The target is a DUF2141 domain-containing protein from Sphingomonadales: MAFEHLLPLATSIFLAAAAPGTTLDLPISNARNTKGVFHICVTAAERQFPDCSKDPAAIKRTVAATTRSVRIGGIPAGRYAVTLFHDENNNQRLDTMLGIPREGFGFSRNPAVRFGAPKFRQVEFQLVPGNNSQPIHLQYLL

The starting minibinder is: QNSEKELAKKIKKYVKRQAQIMDEEDAEDVRKRMKKLKKKKSKEAKMEYEMLKEILEKWEKRQQ

Predicted starting complex, target first:
């Protein structure tokens, strides 16, 4: 019976201020050609890294391999990793031979090439309110 | 250009480079991968296993 005196207070929830977003610029360098596309993933999911397909909250972009920079706005502030791969034949995957990537790849903070993907801790960076930049230098092993 | 010879050359460079830059955590990841590959019977899995074995052997010699 007390609930019948409820004020329509649910509308006050809609007064939450819009959080200031971040903008991320991703300059892309060292592409060996302009064939196909770049697949870009921005993820905060450490446990799923580097598998972007297992993070439903990941921000994903597919751009022509002629692209020199990608700008992504509206990202909540926090810690992220960026992955990029150069899908030269547009088959939606990073092709490998004997476990070696046959196509180009890159990560935020541009770690040295190692066996397997880098760990999240090697590539994570902070997005802060306002403008952020993470240059991605493509690497080709084959 | 001889594409088979060029690919073999690239793989040899990859093997040498990985043995030079790997750390101990990488070597453990290589050992784990080799165990998984040993269970597979495909020709490609056997070729990858032998490549990783060479990387690990070269890396181990550099640790002495």
């Amino acid at each position: 019976m007390a609930f019948e005196h409820l004020l329509p207070l649910a509308t006050s929830i809609f007064l939450a201020a819009a959080a200031p977003g971040t903008t991320l610029d991703l300059p892309i360098s060292n592409a060996r050609n302009t064939k196909g596309v770049f697949h870009i993933c921005v993820t905060a999911a450490e446990r799923q890294f580097p598998d972007c397909s297992k993070d439903p909250a990941a921000i994903k972009r597919t751009v022509a391999a002629t692209t020199r920079s990608v700008r992504i706005g509206g990202i909540p502030a926090g810690r992220y990793a960026v992955t990029l791969f150069h899908d030269e034949n547009n088959n939606q995957r990073l092709d490998t031979m004997l476990g070696i990537p046959r196509e180009g790849f890159g990560f935020s903070r541009n770690p040295a090439v190692r066996f397997g993907a880098p760990k999240f801790r090697q590539v994570e960076f902070q997005l802060v309110p306002g403008n952020n930049s993470q240059p991605i230098h493509l690497q080709y092993l084959l | 250009q001889n594409s088979e010879k060029e690919l073999a050359k690239k793989i040899k460079k990859y093997v040498k480079r990985q043995a030079q830059i790997m750390d101990e955590e990488d070597a453990e990841d290589v050992r784990k991968r080799m165990k998984k590959l040993k269970k597979k019977k495909s020709k490609e899995a056997k070729m990858e296993y032998e490549m990783l074995k060479e990387i690990l052997e070269k890396w181990e010699k550099r640790q002495q």

Nothing here is measured; every structure and every effect on binding is a computed prediction.

## Trial 1: positions 23 and 48

The starting design is the first reference. Mutation p.Asp23Trp replaces a loop residue that forms a salt bridge with target Arg114, and p.Glu48Met replaces a helix 3 residue resting against target Leu98. With these mutations, the binder is predicted to bind much more loosely. It cannot be placed reliably on the target, so its new contacts are unknown. Exchanging a small anion for a bulky ring beside an arginine may contribute.

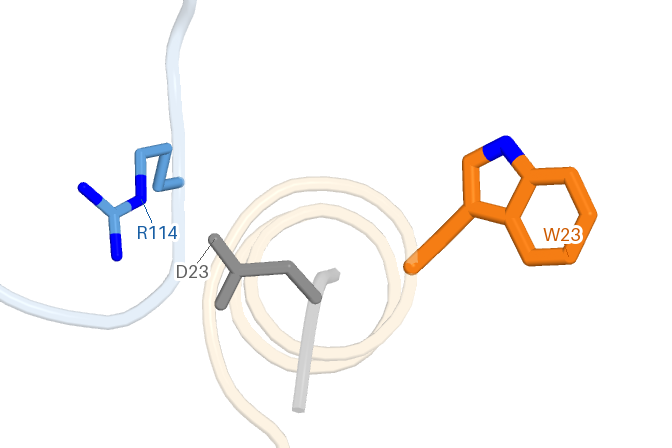
Mutation p.Asp23Trp, overlaid on the reference pose, with the old side chain gray, the new one orange and target Arg114 blue. Here and below, any dashes link polar atoms that lie close in one sampled model; some don't hold up in repeat predictions, and the text doesn't count them.

## Trial 2: positions 44 and 48

In helix 3, p.Glu44Gln neutralizes a residue that grazes target Leu98, while p.Glu48Asp shortens one that leans on it. Judged against the reference, the variant's predicted hold is far looser. No dependable binding arrangement emerges. Aspartate may offer the leucine too little hydrocarbon, though either mutation could be responsible.

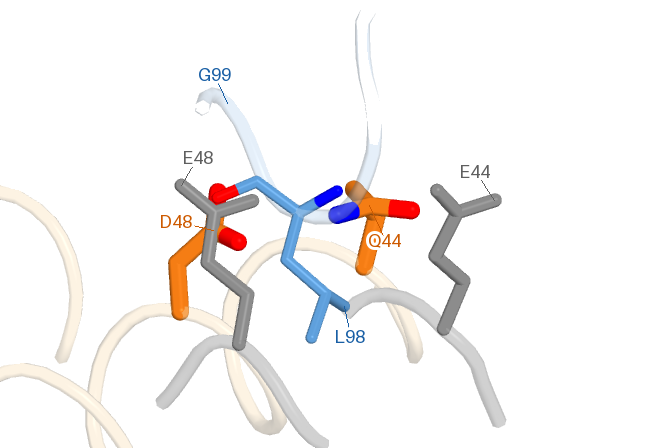
Mutations p.Glu48Asp and p.Glu44Gln beside target Leu98 and Gly99.

## Trial 3: positions 23 and 48

Here p.Asp23Asn removes the charge paired with target Arg114, and p.Glu48Lys reverses the charge beside target Leu98. What this does to predicted binding is essentially nothing, and the reference stands. Asn23 makes no lasting contact, while Lys48 still lies against the leucine. Neither original negative charge appears indispensable, and lysine's methylene chain plausibly stands in for glutamate's.

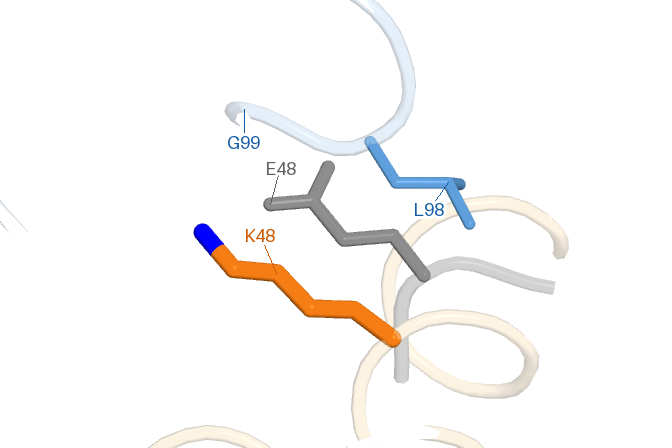
Mutation p.Glu48Lys beside target Leu98 and Gly99.

## Trial 4: positions 30 and 47

Mutation p.Val30Trp enlarges a helix 2 residue touching target Phe115, and p.Met47Tyr alters a helix 3 residue that brushes target Leu98. For this variant, the computed strength of binding shrinks. Its placement is uncertain, but the rigid rings may crowd spaces that suit a small valine and a flexible methionine.

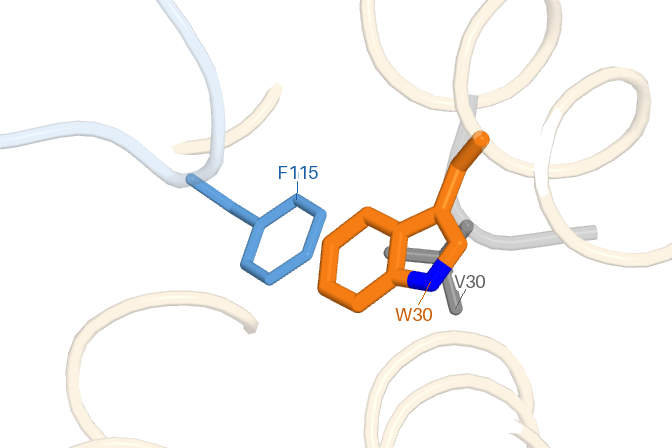
Mutation p.Val30Trp beside target Phe115.

## Trial 5: positions 18 and 26

In helix 1, p.Gln18Met removes a hydrogen bond to the backbone of target Phe115. In helix 2, p.Asp26Asn removes a salt bridge to target Arg114. Carrying both, the binder is greatly improved in predicted binding and becomes the reference.

Met18 lightly touches target Val113, Arg114 and Phe115. Asn26 lies against the latter two and takes over hydrogen bonding to the Phe115 backbone. Unlike aspartate, asparagine can donate as well as accept a hydrogen bond, which may suit the backbone of this target loop. The contributions of the two mutations cannot be separated.

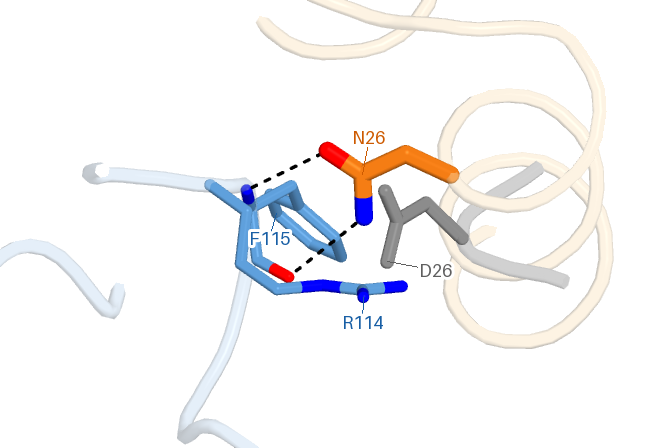
Mutation p.Asp26Asn beside target Arg114 and Phe115.

## Trial 6: positions 10 and 48

Mutation p.Lys10Gly deletes a helix 1 side chain that meets target Leu142, and p.Glu48His changes the contact with target Leu98. This binder is expected to bind much more loosely than the reference. No trustworthy complex results. Glycine provides no side chain for packing and tends to destabilize helices, so it is a plausible cause.

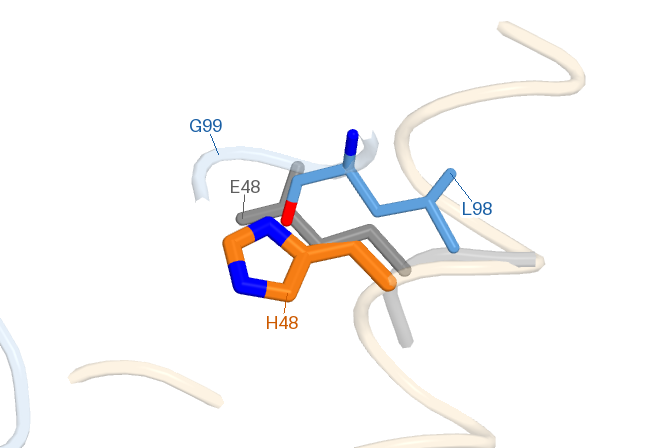
Mutation p.Glu48His beside target Leu98 and Gly99.

## Trial 7: positions 4 and 17

In helix 1, p.Glu4Pro replaces a residue without a persistent target contact, and p.Arg17Ile replaces one touching target Val113. Judged against the reference, the modelled hold is firmer, and both mutations are carried forward.

Neither new residue engages the target steadily. Instead, binder Leu7 gains contact with target Leu142, binder Met18 with target Arg114, and binder Asp29 with target Phe115. The benefit seems indirect, perhaps arising from how helix 1 sits. Proline is often tolerated this close to the start of a helix.

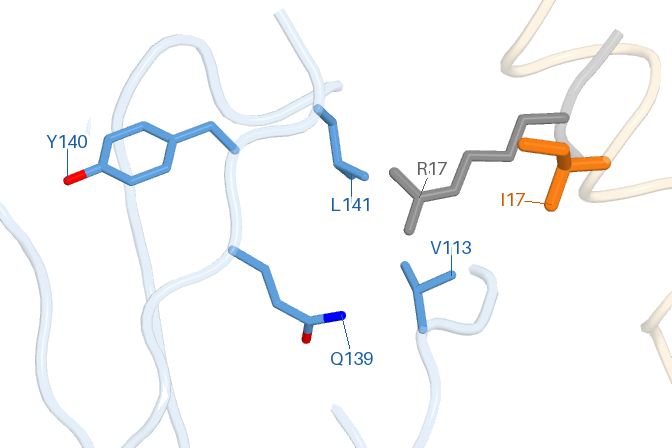
Mutation p.Arg17Ile with target Val113, Gln139, Tyr140 and Leu141.

## Trial 8: positions 10 and 11

Mutation p.Lys10Ile replaces a lysine that touches target Leu142 and lies near the like-charged target Arg32. Next to it, p.Ile11Pro replaces a residue skimming target Met97, Leu98, Ile100 and Leu142. Their effect on predicted binding is to reduce it sharply. Ile10 meets target Met97, Pro11 has no stable partner, and binder Glu25 loses its salt bridge to target Arg121. A proline this deep in helix 1 probably distorts it, outweighing any relief of charge repulsion.

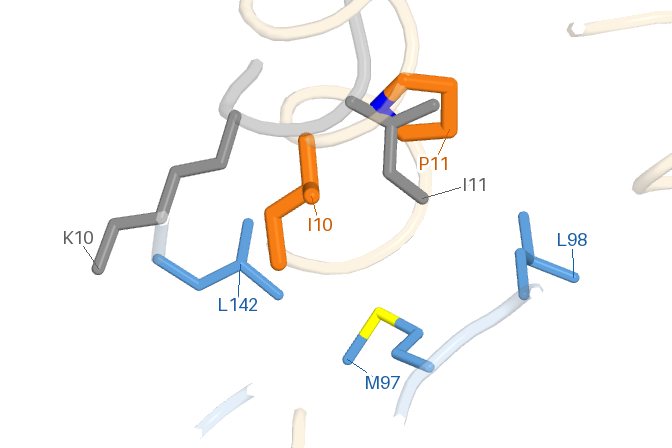
Mutations p.Lys10Ile and p.Ile11Pro near target Met97, Leu98 and Leu142, with the old binder overlaid on the new pose.

## Trial 9: positions 14 and 25

Mutation p.Tyr14Trp enlarges the helix 1 ring lying against target Ile100 and Leu141, while p.Glu25Gln neutralizes the helix 2 partner of target Arg121. The expected strength of binding shrinks greatly. The variant has no well-defined position on the target; crowding by the indole and loss of the ion pair are both possible reasons.

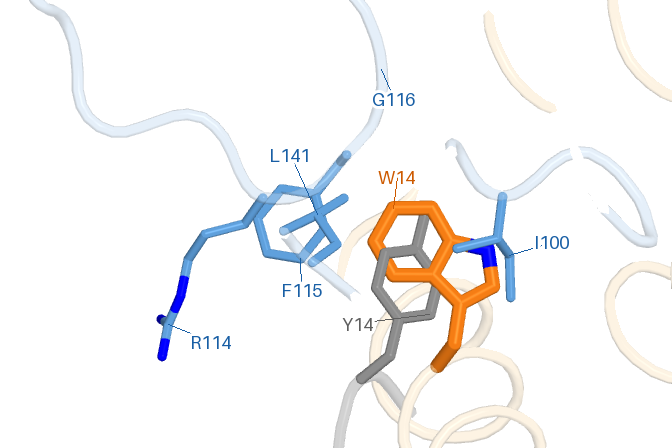
Mutation p.Tyr14Trp with target Ile100, Arg114, Phe115, Gly116 and Leu141.

## Trial 10: positions 25 and 48

Mutation p.Glu25Asn removes the charge facing target Arg121, and p.Glu48Arg changes the residue against target Leu98. Carrying both, the binder is severely impaired in modelled binding. Arg48 retains the leucine contact, but Asn25 disengages. Binder Asn26 also loses its backbone hydrogen bond, and binder Asp29 its salt bridge to target Arg114, suggesting that Glu25 helps hold helix 2 in place.

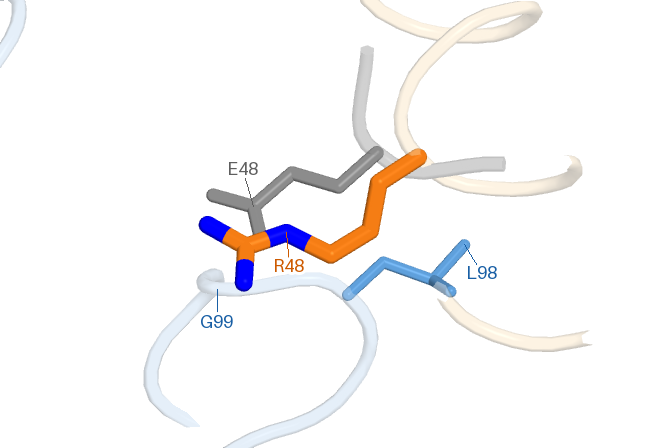
Mutation p.Glu48Arg beside target Leu98 and Gly99.

## Trial 11: positions 7 and 52

Mutation p.Leu7Ile reshapes a helix 1 residue touching target Met97 and Leu142, and p.Leu52Glu puts a charge where helix 3 meets target Phe115. The variant is predicted to bind far more loosely. Ile7 keeps only the methionine contact, and Glu52 scarcely reaches the phenylalanine. The cost of desolvating a carboxylate beside a nonpolar ring is a likely contributor.

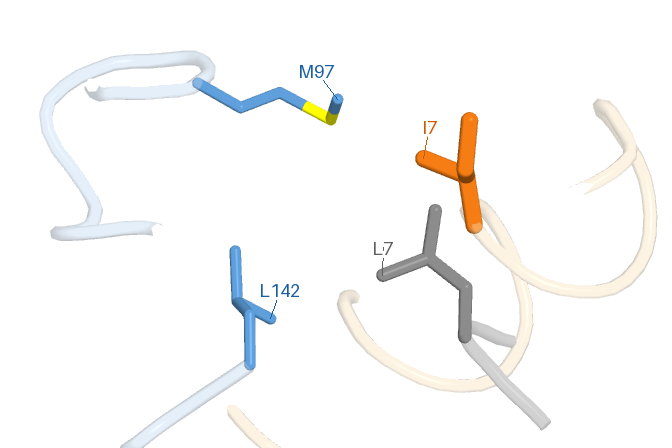
Mutation p.Leu7Ile beside target Met97 and Leu142.

## Trial 12: positions 21 and 48

Mutation p.Ile21Leu moves the branch of a helix 1 side chain touching target Val113, and p.Glu48Leu makes the neighbor of target Leu98 nonpolar. Against the reference, the computed hold is much looser. The complex is too uncertain for its contacts to explain the loss.

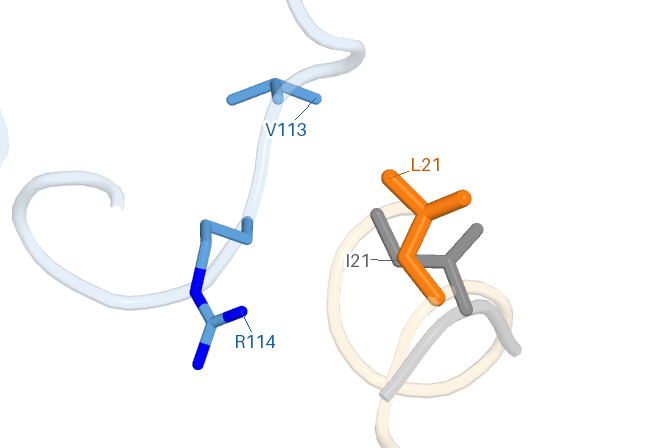
Mutation p.Ile21Leu, overlaid on the reference pose, beside target Val113 and Arg114.

## Trial 13: positions 22 and 48

Mutation p.Met22Glu charges a loop residue grazing target Phe115, and p.Glu48Phe introduces a ring at the contact with target Leu98. What they do to predicted binding is reduce it greatly. Glu22 finds no steady partner, while Phe48 reaches target Leu98, Ile100 and Phe115. The binder shifts, and its Leu7, Ile21 and Asn26 lose contacts. The ring may gain local packing at the expense of the wider fit.

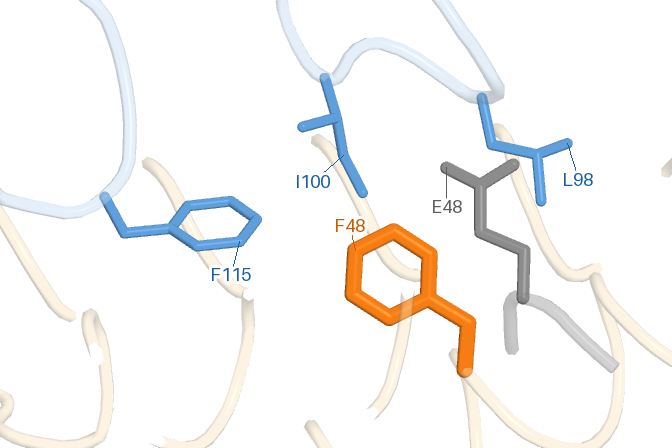
Mutation p.Glu48Phe near target Leu98, Ile100 and Phe115, with the old binder overlaid on the new pose.

## Trial 14: positions 22 and 48 again

Mutations p.Met22Leu and p.Glu48Ile place branched hydrocarbons at the same sites, next to target Phe115 and Leu98 respectively. The predicted strength of binding shrinks. Both local contacts persist, but binder Leu7, Tyr14 and Met18 lose contact with target Leu142, Leu141 and Arg114 respectively. Helix 1 may be less well seated.

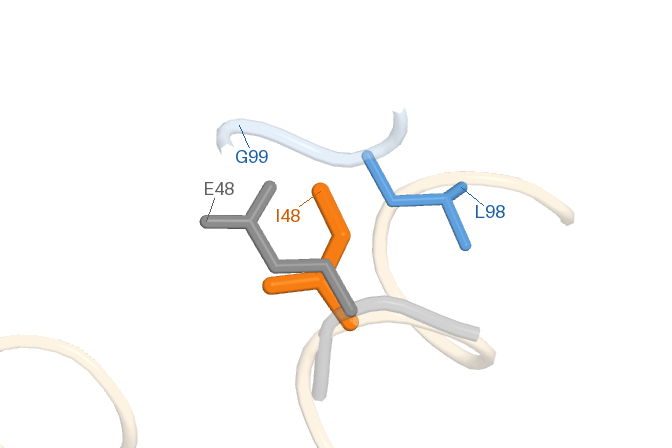
Mutation p.Glu48Ile beside target Leu98 and Gly99.

## Trial 15: positions 14 and 26

Mutation p.Tyr14Phe removes the hydroxyl from the ring against target Ile100 and Leu141, while p.Asn26Asp reverts the residue hydrogen bonded to target Phe115. Carrying both, the binder is impaired in computed binding. Phe14 keeps the ring's contacts, whereas Asp26 regains the salt bridge to target Arg114 and loses the backbone hydrogen bond. Together with trial 5, this suggests that the hydrogen bond is worth more here, although the missing hydroxyl may also matter.

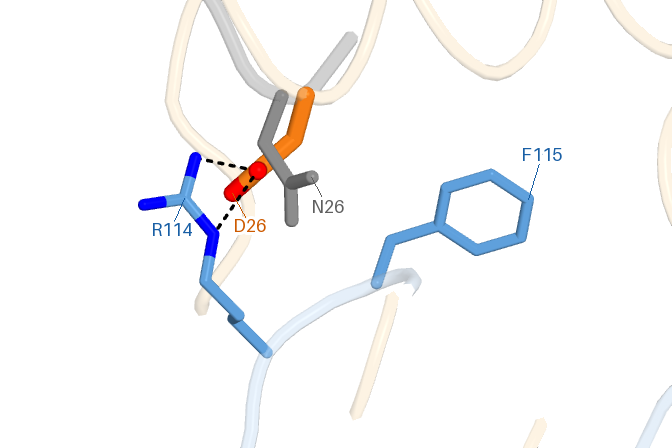
Mutation p.Asn26Asp beside target Arg114 and Phe115.

## Trial 16: positions 1 and 55

Mutations p.Gln1Ser, at the amino terminus, and p.Ile55Met, in helix 3, replace residues with no sustained target contact. This binder is predicted to bind more tightly and becomes the reference. Ser1 remains unengaged, but Met55 reaches target Phe115, and binder Ile11 settles against target Ile100. Methionine's longer, flexible chain probably extends the nonpolar surface around the ring, though it is not tested alone.

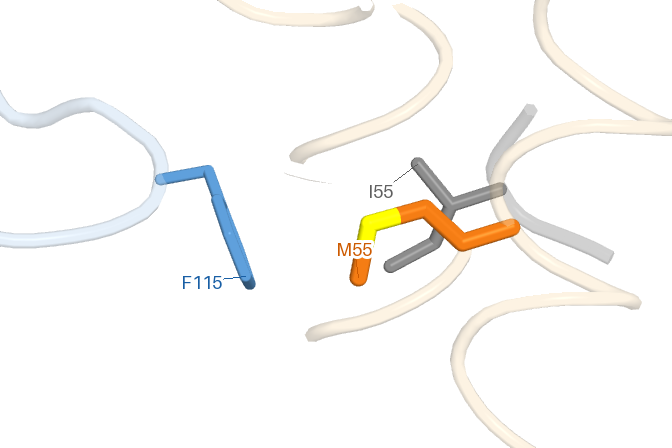
Mutation p.Ile55Met beside target Phe115.

## Trial 17: positions 25 and 33

Two charges in helix 2 are reversed: p.Glu25Arg at the salt bridge to target Arg121, and p.Arg33Glu against target Phe115. Judged against the reference, the expected hold is far looser. Glu33 still touches the ring, but Arg25 disengages and binder Asp29 loses its salt bridge to target Lys119. Repulsion between Arg25 and this basic part of the target is a reasonable explanation.

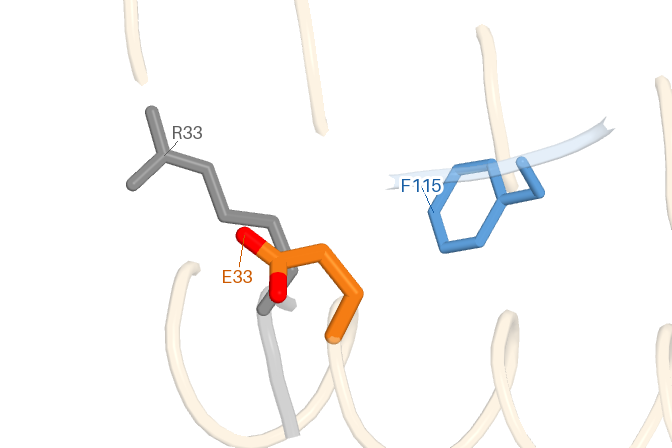
Mutation p.Arg33Glu beside target Phe115.

## Trial 18: positions 14 and 21

In helix 1, p.Tyr14Met replaces the ring spanning target Ile100 and Leu141, and p.Ile21Met replaces the partner of target Val113. Their effect on modelled binding is to reduce it. Met14 retains only the leucine contact, and Met21 merely brushes target Ala112 and Val113. Flexible chains seem to fill these sites less well than a ring and a compact branch.

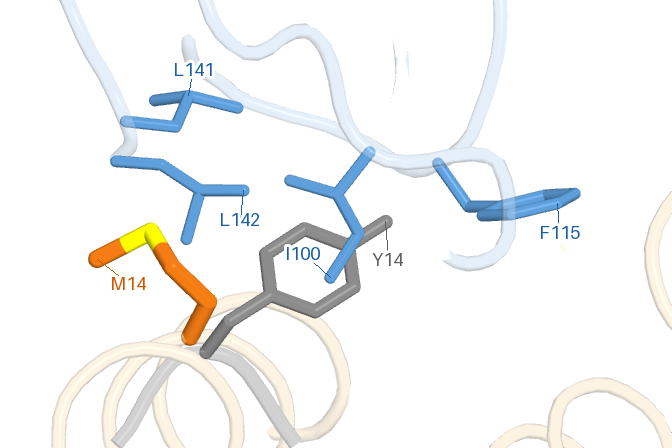
Mutation p.Tyr14Met with target Ile100, Phe115, Leu141 and Leu142.

## Trial 19: positions 2 and 57

Mutation p.Asn2Leu changes a residue near the amino terminus that grazes target Leu142, and p.Glu57Arg changes a helix 3 residue with no regular target partner. The predicted strength of binding persists, and the reference is retained. Leu2 makes the same glancing contact and Arg57 stays unengaged, consistent with both positions being peripheral.

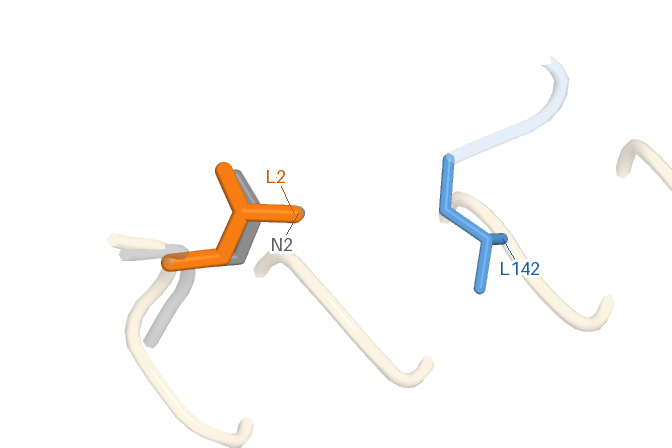
Mutation p.Asn2Leu beside target Leu142.

## What the predictions favor

The best design is that of trial 16, predicted to bind far better than the start, with a confidently modelled interface. It carries p.Gln1Ser, p.Glu4Pro, p.Arg17Ile, p.Gln18Met, p.Asp26Asn and p.Ile55Met.

Its sequence is: SNSPKELAKKIKKYVKIMAQIMDEENAEDVRKRMKKLKKKKSKEAKMEYEMLKEMLEKWEKRQQ

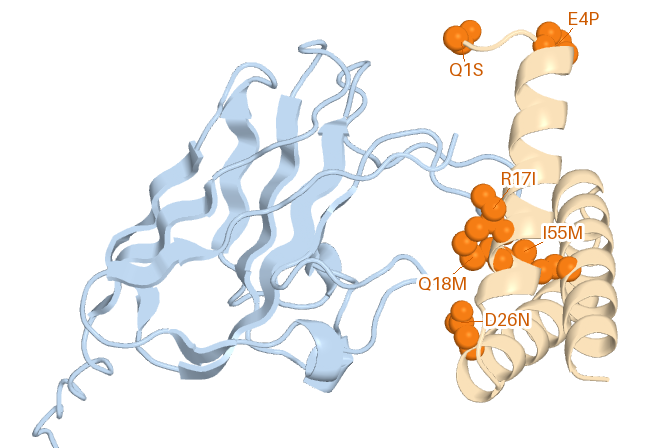
The final complex, with the target pale blue, the binder pale orange and side chains that differ from the start as orange spheres.

Because mutations come in pairs, preferences at single positions are inferences. The predictions favor a binder that surrounds target Phe115 with nonpolar side chains, here Met18, Val30, Leu52 and Met55, assisted by Asp29 and Arg33. They also favor a neutral amide at binder position 26 that hydrogen bonds to the same residue's backbone. Nearby, acidic side chains complement the target's positive charges: binder Glu25 pairs with target Arg121, and binder Asp29 with target Arg114 and Lys119.

Elsewhere, shape appears to matter most. Binder Leu7, Lys10, Ile11 and an aromatic ring at position 14 cover target Met97, Ile100, Leu141 and Leu142, while binder Ile21 meets target Val113. Binder Met47, Glu48 and Met51 flank target Leu98. Among the variants at position 48, only the one with lysine maintains predicted binding, so a nonpolar neighbor does not guarantee that a nonpolar replacement will help.

The predictions disfavor variants with glycine or proline in the middle of helix 1, tryptophan at positions 14, 23 or 30, a carboxylate at position 52, or no acid at position 25.